The starting design is a nanobody set against the adhesin HecA 20-residue repeat X2 from Burkholderiaceae.

Target sequence: MTNDGLDHIGDRHLDSTVNASQFTISEGDLTNLLRSPNTVSTPVSRTIQSGGSINYVREVNAGQVIGTDKFNNYQPTSTMTVITDKYGNLVTAFPGKLK

Starting nanobody: EVQLVESGGGLVQPGGSLTLSCAASGFTISFYIMAWYRQAPGKKRELVAGIDIDFDTKYADSVKGRFTISRDNAKNSVYLQMNSLRAEDTAVYYCAAEPFVVMPGKERYVYWGQGTLVTVSS

Computed backbone of the complex, before any changes:
């Protein structure tokens, strides 16, 4: 049996779907923001161990509201966390700060 | 390739305990909401426990106080400690991962393991 039927019918999302941080900008605007000089020049604020690898955390001020922050009662935020691996590849990005 | 592998299932008597483990590979669990689901024969799959990236937890009412979910991001693993087991806990238990945030224009999917059988009987 493919996972398609199970994921689609009963459990496409964990119960925490409504509890996720969400971007409120388009994919194109997010891509532009991630590539922007502001993002690229933001210094690494800390490193974290993740699955046996080191990841680099940047807390970017986007200069505009870019999403809602689950960890701050879903309030609008202009802060974006950008996580990269040691090779500079994007691991993830999300609105708000990493706790 | 993304993989979730459950282990630790088996036969246990009522009132007994088991610890389930879920080892992830091909991705890091640090930025995923991790969960255990279970499915008994002829029943719908149900959430048992979930743990967010900030370690906040949720439990089904039927398991509160008996089961504990935990995560070890350095070992890329998730655990379910099951105590005071009952016959109605008999099921295949599945580890699941969902991204904490969905990027715009991307579809969110839950990654599933193959499951581990827990049988609680005399």
């Amino acid at each position: 049996m493919t996972n398609d039927g199970l994921d689609h019918i009963g459990d496409r999302h964990l119960d925490s779907t409504v509890n996720a941080s969400q971007f409120t900008i388009s994919e194109g605007d997010l891509t532009n923001l991630l590539r922007s000089p502001n993002t690229v020049s933001t210094p690494v604020s800390r490193t974290i161990q993740s699955g046996g690898s080191i990841n680099y955390v940047r807390e970017v001020n986007a200069g505009q509201v870019i999403g809602t922050d689950k960890f701050n009662n879903y309030q609008p935020t202009s802060t974006m966390t950008v996580i990269t691996d040691k090779y500079g590849n994007l691991v993830t990005a999300f609105p708000g700060k990493l706790k | 390739e993304v993989q979730l592998v459950e282990s630790g299932g088996g036969l246990v008597q009522p009132g007994g305990s088991l610890t389930l483990s879920c080892a992830a590979s091909g991705f890091t669990i640090s930025f995923y909401i991790m969960a255990w689901y279970r499915q008994a024969p002829g029943k719908k799959r149900e959430l048992v426990a979930g743990i967010d990236i900030d370690f906040d937890t949720k439990y089904a009412d039927s398991v509160k106080g008996r089961f504990t979910i935990s995560r070890d991001n350095a070992k890329n693993s998730v655990y379910l400690q099951m105590n005071s087991l009952r016959a109605e806990d008999t099921a295949v238990y599945y580890c699941a991962a969902e991204p904490f945030v969905v990027m715009p224009g991307k579809e969110r999917y839950v990654y599933w393991g193959q499951g581990t059988l827990v049988t609680v009987s005399s």

Residues are numbered sequentially along each chain, not by an antibody scheme. All structures and changes in binding are computational predictions, unconfirmed by measurement.

All three binding loops meet the target. In CDR1, Phe31 rests on target Ile48, Ile83, Val91 and Thr92, while Thr28 and Ser30 hydrogen-bond to target Ser50. In CDR2, Asp52 forms a salt bridge with target Lys70, and Ile53 and Asp54 lie against target Phe71. CDR3 places Phe100 among target Ser21, Lys70, Phe71 and Phe94, then runs across target Phe23 and Leu30. Each mutant of the nanobody is compared with the baseline, the best design so far.

## Mutant 1

The first substitution is aspartate 56 to asparagine, at a CDR2 position with no lasting target contact. Predicted affinity decreases, and the starting design remains the baseline. The mutant cannot be placed reliably on the target, so contacts do not explain the cost of removing this charge.

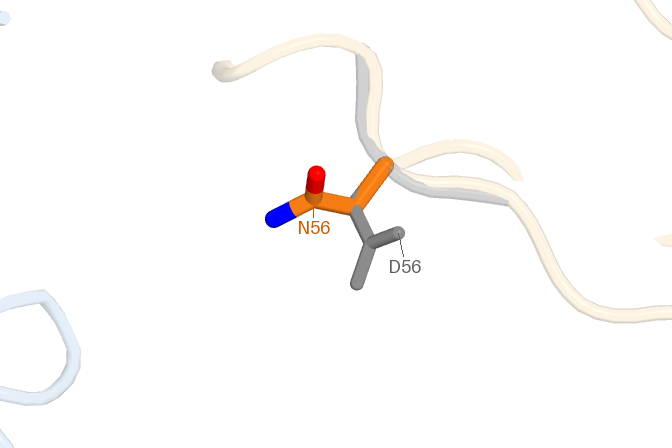
Aspartate 56 (gray) to asparagine (orange), overlaid on the baseline pose, with no target residue (blue in other close-ups) near enough to draw. Each close-up shows one of several predicted models, with close polar atoms joined by dashes; the text counts only contacts that most of the models share.

## Mutant 2

Isoleucine 33 to threonine, aspartate 52 to glutamine and phenylalanine 100 to glutamate come together. Ile33 grazes target Leu14, Asp52 pairs with target Lys70, and Phe100 contacts that lysine, Ser21, Phe71 and Phe94.

The mutant is expected to be a weaker binder and is dropped. No dependable pose emerges. Placing a carboxylate against aromatic rings is plausibly costly, although the three effects cannot be separated.

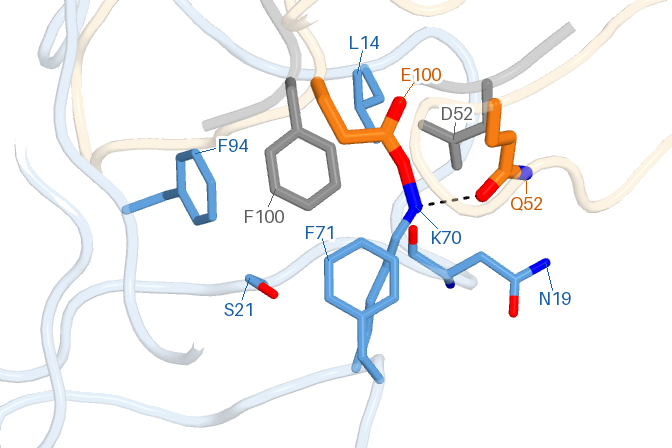
Phenylalanine 100 to glutamate and aspartate 52 to glutamine, near target Ser21, Lys70, Phe71 and Phe94.

## Mutant 3

Lysine 58 to serine shortens a CDR2 side chain that has no steady partner on the target. The change is computed to be favorable, and this mutant becomes the baseline.

Ser58 has no steady partner either, but the nanobody shifts. Phe100 gains a backbone hydrogen bond with target Ser21, Val101 meets the same serine, and Met103 reaches target Glu27, while Pro104 leaves target Ser26, Glu27 and Leu30. The benefit appears indirect: removing a long, charged side chain may let CDR3 settle differently.

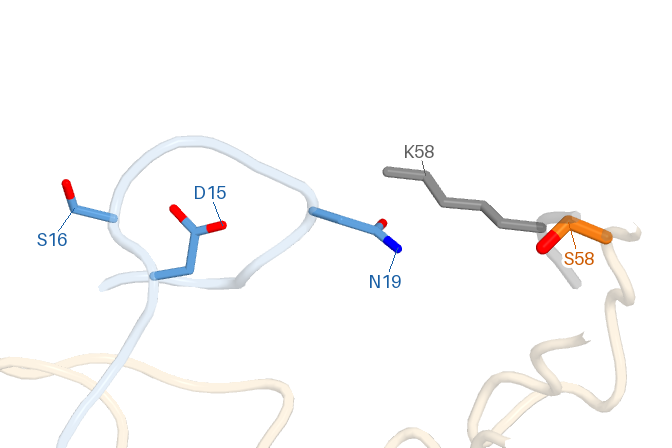
Lysine 58 to serine, with target Asp15, Ser16 and Asn19.

## Mutant 4

This mutant combines isoleucine 33 to glutamine, glutamate 107 to tryptophan and tyrosine 109 to glutamate. The old residues only brush the target: Ile33 at Asn19 and Lys70, Glu107 at Arg12, and Tyr109 at Asp11.

Predicted binding is much weaker, so the baseline stands. There is no trustworthy pose to interpret, though repulsion between Glu109 and target Asp11 is one possible contribution.

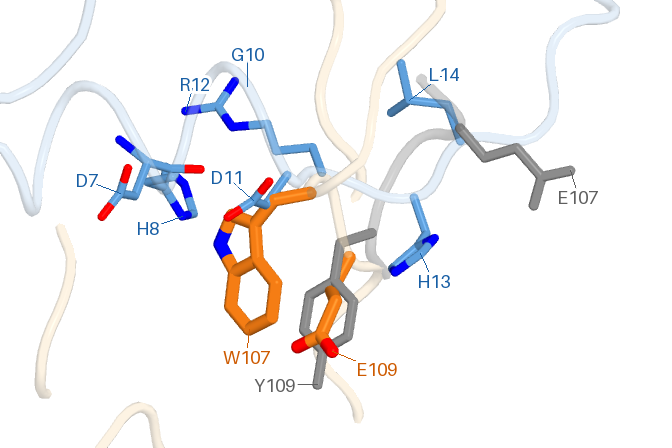
Glutamate 107 to tryptophan and tyrosine 109 to glutamate, overlaid on the baseline pose near target Asp11, Arg12 and His13.

## Mutant 5

Phenylalanine 100 to histidine alters the ring lying among target Ser21, Lys70, Phe71 and Phe94. Predicted affinity decreases, and the substitution is not kept.

Histidine retains those neighbors and hydrogen-bonds to target Ser21, but the backbone-to-backbone bond with that serine disappears as the pose shifts. Binder Ala74 and Arg108 also lose hydrogen bonds, and Ile53 replaces Phe31 against target Phe94. In this setting, the new polar contact apparently does not repay the losses.

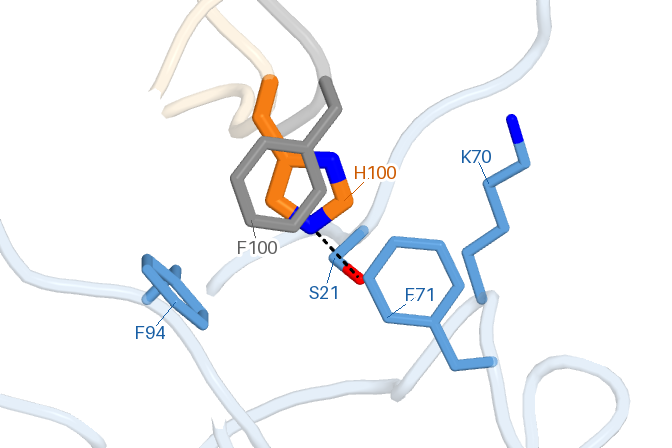
Phenylalanine 100 to histidine, among target Ser21, Lys70, Phe71 and Phe94.

## Mutant 6

The substitutions are isoleucine 33 to glutamate, isoleucine 53 to phenylalanine and glutamate 107 to serine. Ile53 leans on target Phe71, whereas Ile33 only skims target Asn19 and Lys70, and Glu107 skims target Arg12.

The combination is computed to be strongly unfavorable and is discarded. Its placement is uncertain. A new charge at 33 or a bulky ring at 53 could disturb the fit around target Lys70 and Phe71.

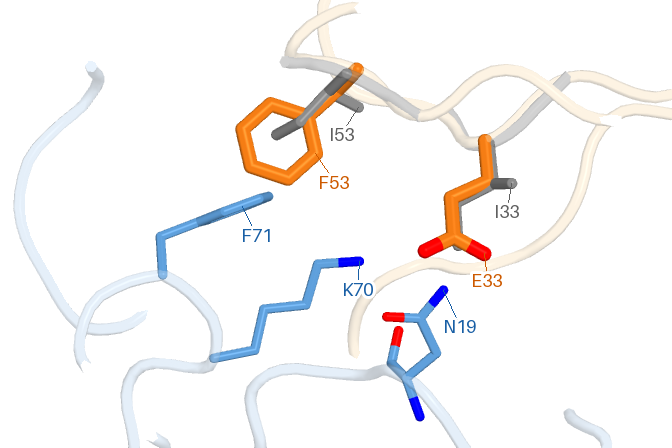
Isoleucine 53 to phenylalanine and isoleucine 33 to glutamate, overlaid on the baseline pose beside target Asn19, Lys70 and Phe71.

## Mutant 7

Aspartate 56 to asparagine is now made alongside Ser58, with Asp56 still lacking a stable target contact. Predicted affinity decreases sharply, leaving the baseline unchanged. Again no reliable pose is found, and the contacts offer no explanation.

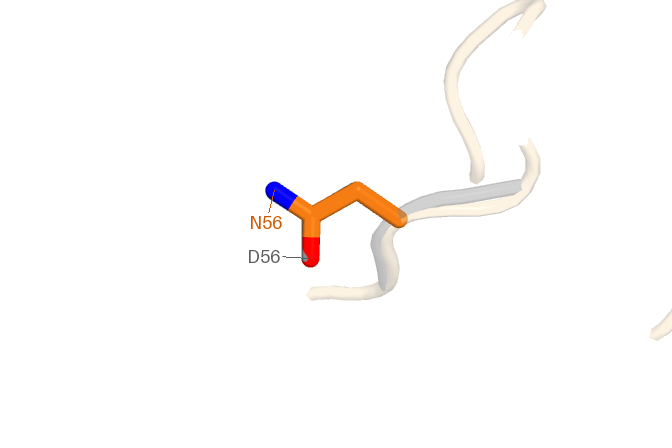
Aspartate 56 to asparagine, overlaid on the baseline pose, with no target residue close enough to show.

## Mutant 8

Aspartate 52 to asparagine, lysine 106 to glutamine and arginine 108 to glycine remove three charges. Asp52 and Lys106 form salt bridges with target Lys70 and Glu27, respectively. Arg108 hydrogen-bonds to the target backbone at Val18 and Asn19 and rests on Ala20.

Predicted binding is weaker, and the mutant is set aside. In a shifted pose, Asn52 bonds to the backbone of target Asn19, but both salt bridges and the arginine's hydrogen bonds are gone. Together these losses probably outweigh new packing on target Leu14 and Ala20.

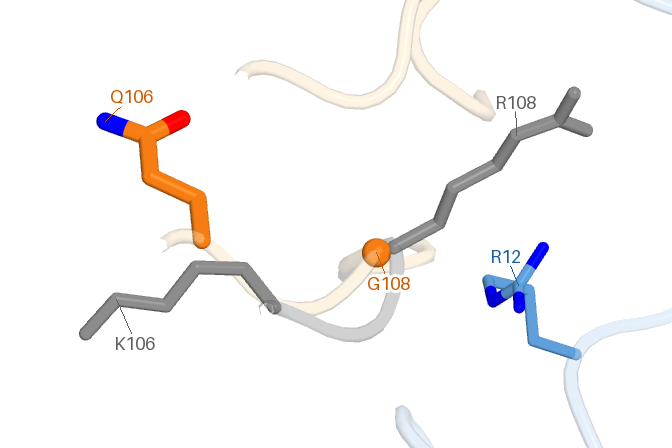
Arginine 108 to glycine and lysine 106 to glutamine, with target Arg12 and the baseline overlaid on the new pose.

## Mutant 9

Serine 30 to threonine accompanies phenylalanine 31 to leucine and phenylalanine 100 to tyrosine. Ser30 hydrogen-bonds to target Ser50, Phe31 covers the hydrophobic patch around target Ile83, and Phe100 occupies the site between target Ser21 and Phe71.

This mutant is expected to be a far weaker binder and is not retained. It has no convincing pose. Although each change is conservative, reshaping both aromatic contacts at once may be more than the interface tolerates.

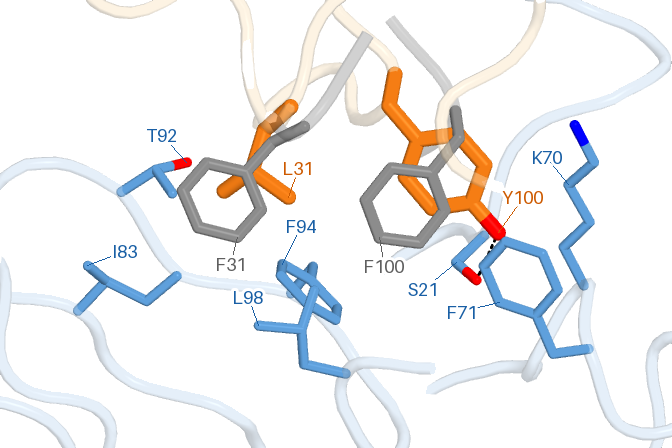
Phenylalanine 100 to tyrosine and phenylalanine 31 to leucine, with target Ser21, Phe71, Ile83 and Phe94.

## Mutant 10

Aspartate 54 to glutamine, glutamate 98 to methionine and phenylalanine 100 to histidine are combined. Asp54 touches target Phe71, Glu98 has no regular contact, and Phe100 sits among target Ser21, Lys70, Phe71 and Phe94.

Predicted affinity increases, and all three substitutions enter the baseline. The pose shifts, bringing Met98, Ile33 and framework Leu47 against target Val18. Gln54 keeps its contact and adds packing and a hydrogen bond to the backbone at target Lys99. His100 bonds to target Ser21 through both side chain and backbone.

Since histidine alone is computed to be unfavorable, the gain likely depends on its companions, which replace two negative charges with a longer-reaching amide and a flexible hydrophobic chain.

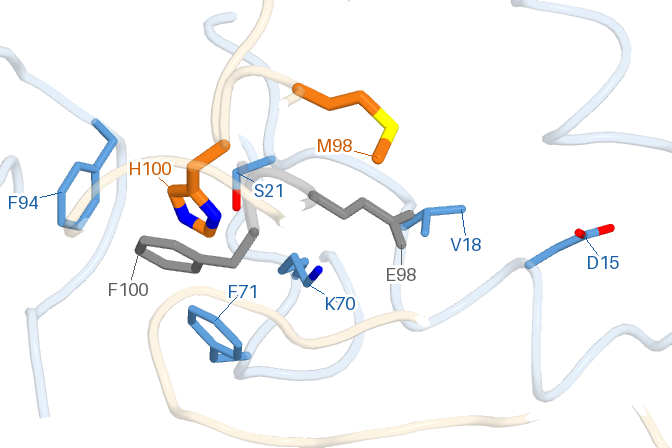
Phenylalanine 100 to histidine and glutamate 98 to methionine, with target Val18, Ser21, Phe71 and Phe94.

## Mutant 11

Here the changes are isoleucine 51 to threonine, proline 99 to leucine and histidine 100 to proline. Ile51 and Pro99 lightly touch target Thr17 and Ala20, respectively, while His100 spans target Ser21, Lys70, Phe71 and Phe94.

Predicted binding is far weaker, and the baseline holds. Pro100 still meets target Ser21 and Phe94 but no longer covers Lys70 or Phe71, and binder Asp52 loses its salt bridge. The partly emptied site is a likely cause, though moving a proline may also strain CDR3.

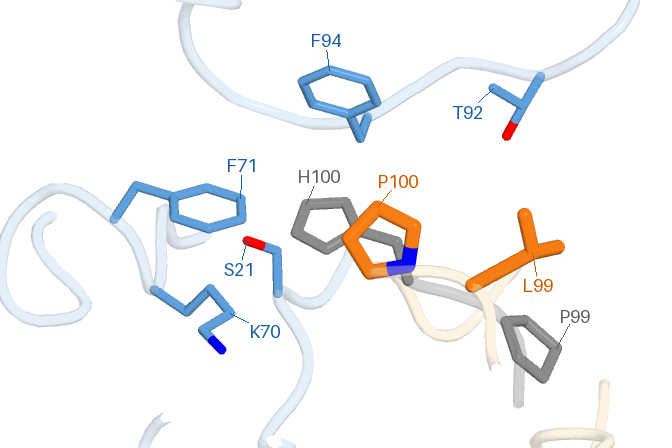
Histidine 100 to proline and proline 99 to leucine, near target Ser21, Lys70, Phe71, Thr92 and Phe94.

## Mutant 12

Glutamine 54 to valine, serine 58 to glycine and arginine 108 to glycine replace residues that, in the current pose, hydrogen-bond to target Lys99, Thr17 and Val18, respectively.

Predicted affinity is essentially unchanged, and the baseline is kept. Val54 still lies against target Phe71, but those hydrogen bonds vanish, as does the salt bridge from binder Asp52. The contacts do not explain this tolerance, which suggests that not every modelled polar bond is essential.

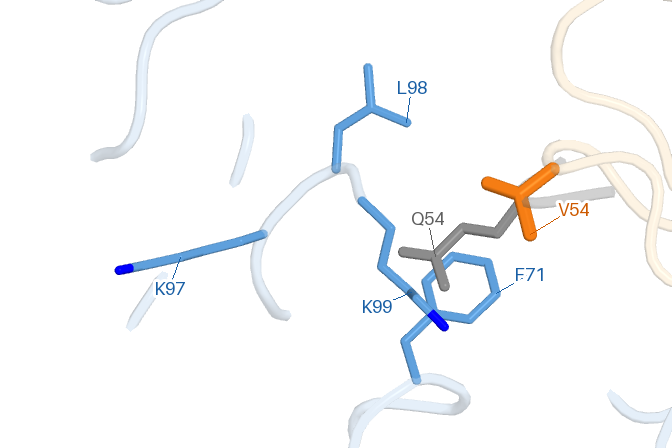
Glutamine 54 to valine, beside target Phe71, Lys97, Leu98 and Lys99.

## Mutant 13

Two reversions, glutamine 54 to aspartate and serine 58 to lysine, join proline 104 to arginine. Gln54 contacts target Phe71 and Lys99, Ser58 bonds to target Thr17, and Pro104 lies along target Phe23, Thr24 and Ile25.

The set is computed to be highly unfavorable and is rejected. Asp54 loses target Lys99, Lys58 lacks the serine's hydrogen bond, and Arg104 lies against target Gln22 and Thr24 with a backbone bond to Phe23. The restored charges or a less rigid CDR3 could be responsible.

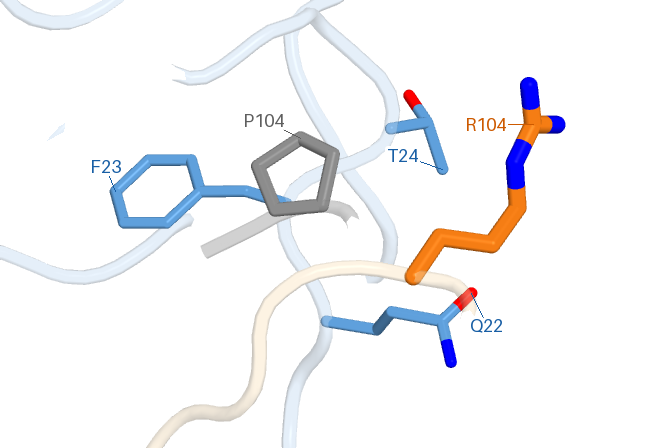
Proline 104 to arginine near target Gln22, Phe23 and Thr24, with the baseline overlaid on the new pose.

## Mutant 14

Glutamine 54 to aspartate is made alone, changing the residue that contacts target Phe71 and bonds to the backbone of target Lys99. Predicted affinity decreases greatly, so Gln54 stays.

Asp54 keeps both neighbors and even forms a salt bridge with target Lys99, but the bond to that residue's backbone is lost, as is one between binder Asn73 and target Gly51. Because valine is tolerated in mutant 12, charge is the likelier problem: the salt bridge may not repay stripping water from a carboxylate beside an aromatic ring.

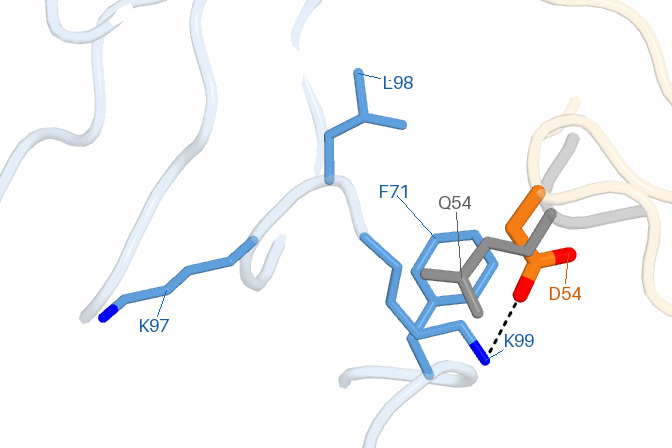
Glutamine 54 to aspartate, beside target Phe71, Lys97, Leu98 and Lys99.

## Mutant 15

This mutant carries isoleucine 53 to phenylalanine, histidine 100 to phenylalanine and valine 102 to isoleucine. Ile53 and His100 share target Phe71 and Phe94, with His100 also reaching target Ser21 and Lys70. Val102 pairs its backbone with target Ser21 and Phe23.

It is expected to be a much weaker binder and is not adopted. Ile102 preserves the valine's contacts, but neither new ring engages target Phe71, and target Lys70 loses both position 100 and Asp52 as partners. Phe100 fits earlier baselines, so crowding between the two large rings is a reasonable inference.

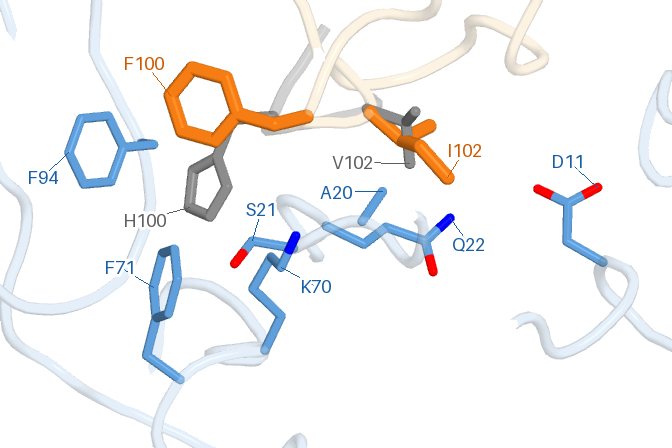
Histidine 100 to phenylalanine and valine 102 to isoleucine, with target Ser21, Gln22, Phe71 and Phe94.

## Mutant 16

Aspartate 56 to asparagine is combined with tyrosine 109 to lysine and valine 110 to threonine. Asp56 now grazes target Thr17 and Phe71, Tyr109 has no persistent contact, and Val110 brushes target Asn3.

Predicted binding is stronger, making this the new baseline. Asn56 keeps the same faint contacts, and neither Lys109 nor Thr110 holds the target, so the contacts leave the gain unexplained. A more positive net charge might contribute, but no single substitution can be credited, especially as Asn56 alone is computed to be unfavorable in two earlier backgrounds.

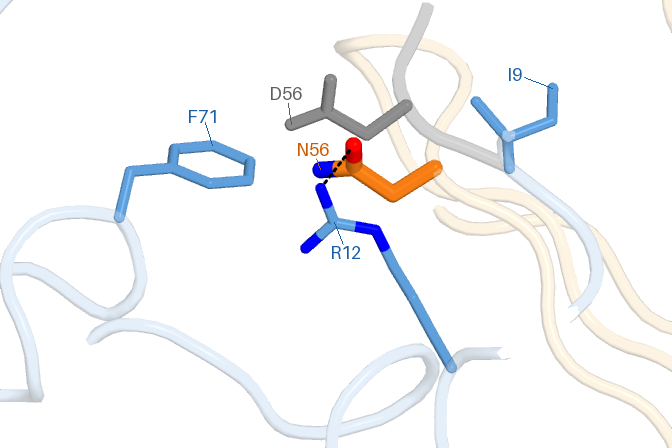
Aspartate 56 to asparagine, with target Ile9, Arg12 and Phe71.

## Mutant 17

Phenylalanine 31 to glycine removes the side chain lying on target Ile48, Ile83, Val91 and Thr92. Predicted affinity decreases, and Phe31 is retained.

Gly31 makes only a glancing contact with target Thr92. New hydrogen bonds from binder Gln54 and Ala74 apparently cannot make up for uncovering the hydrophobic patch.

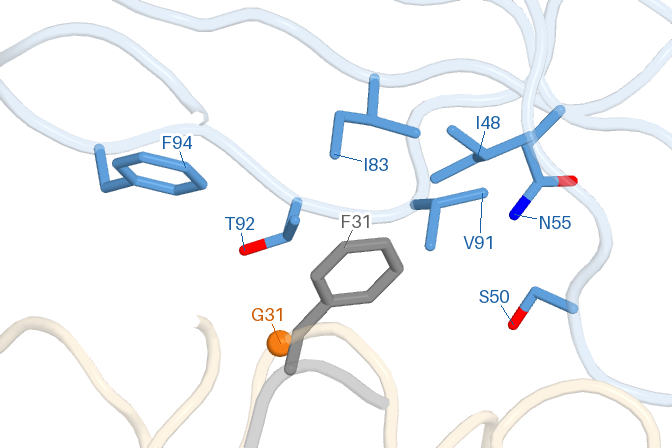
Phenylalanine 31 to glycine, over target Ile48, Ile83, Val91 and Thr92.

## The final design and what the target favors

Mutant 16 is the best design overall, with predicted binding far stronger than at the start and a confidently modelled interface. It carries Gln54, Asn56, Ser58, Met98, His100, Lys109 and Thr110.

Final sequence: EVQLVESGGGLVQPGGSLTLSCAASGFTISFYIMAWYRQAPGKKRELVAGIDIQFNTSYADSVKGRFTISRDNAKNSVYLQMNSLRAEDTAVYYCAAMPHVVMPGKERKTYWGQGTLVTVSS

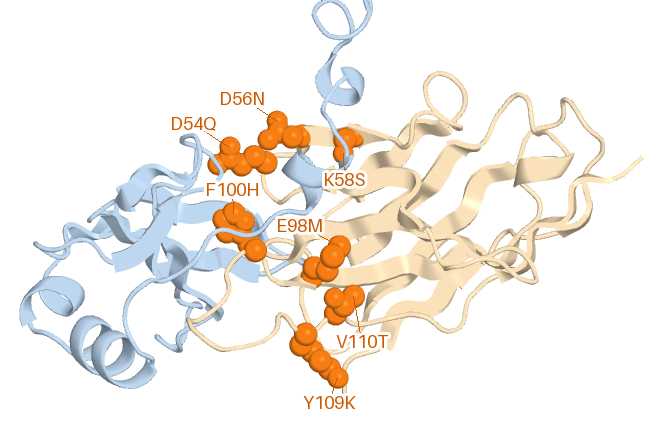
The final complex, with the target pale blue, the binder pale orange and the side chains that differ from the start as orange spheres.

The predictions favor a binder that covers several hydrophobic patches. A large nonpolar side chain at 31 suits the target strands around Ile83 and Val91. Aliphatic residues at 33, 47 and 98 gather around target Val18, and Val101, Met103 and Pro104 cover target Phe23. Backbone hydrogen bonds from positions 100 and 102 align CDR3 with target Ser21 and Phe23.

At the center, the site formed by target Ser21, Lys70, Phe71 and Phe94 favors an aromatic ring at binder position 100, with isoleucine beside it at 53. Histidine serves in the company of Gln54 and Met98, while phenylalanine is preferred without them. Nearby, the models favor an uncharged residue at 54 and serine over lysine at 58. Asp52 complements target Lys70, although that salt bridge can be lost without a predicted penalty.

The predictions argue against stripping the side chain from 31 or returning aspartate to 54. Glutamate or proline at 100, phenylalanine at 53 and polar residues at 33 are also suspect, though they appear only in combinations. Peripheral changes such as Asn56 are best judged in the background where they will be used.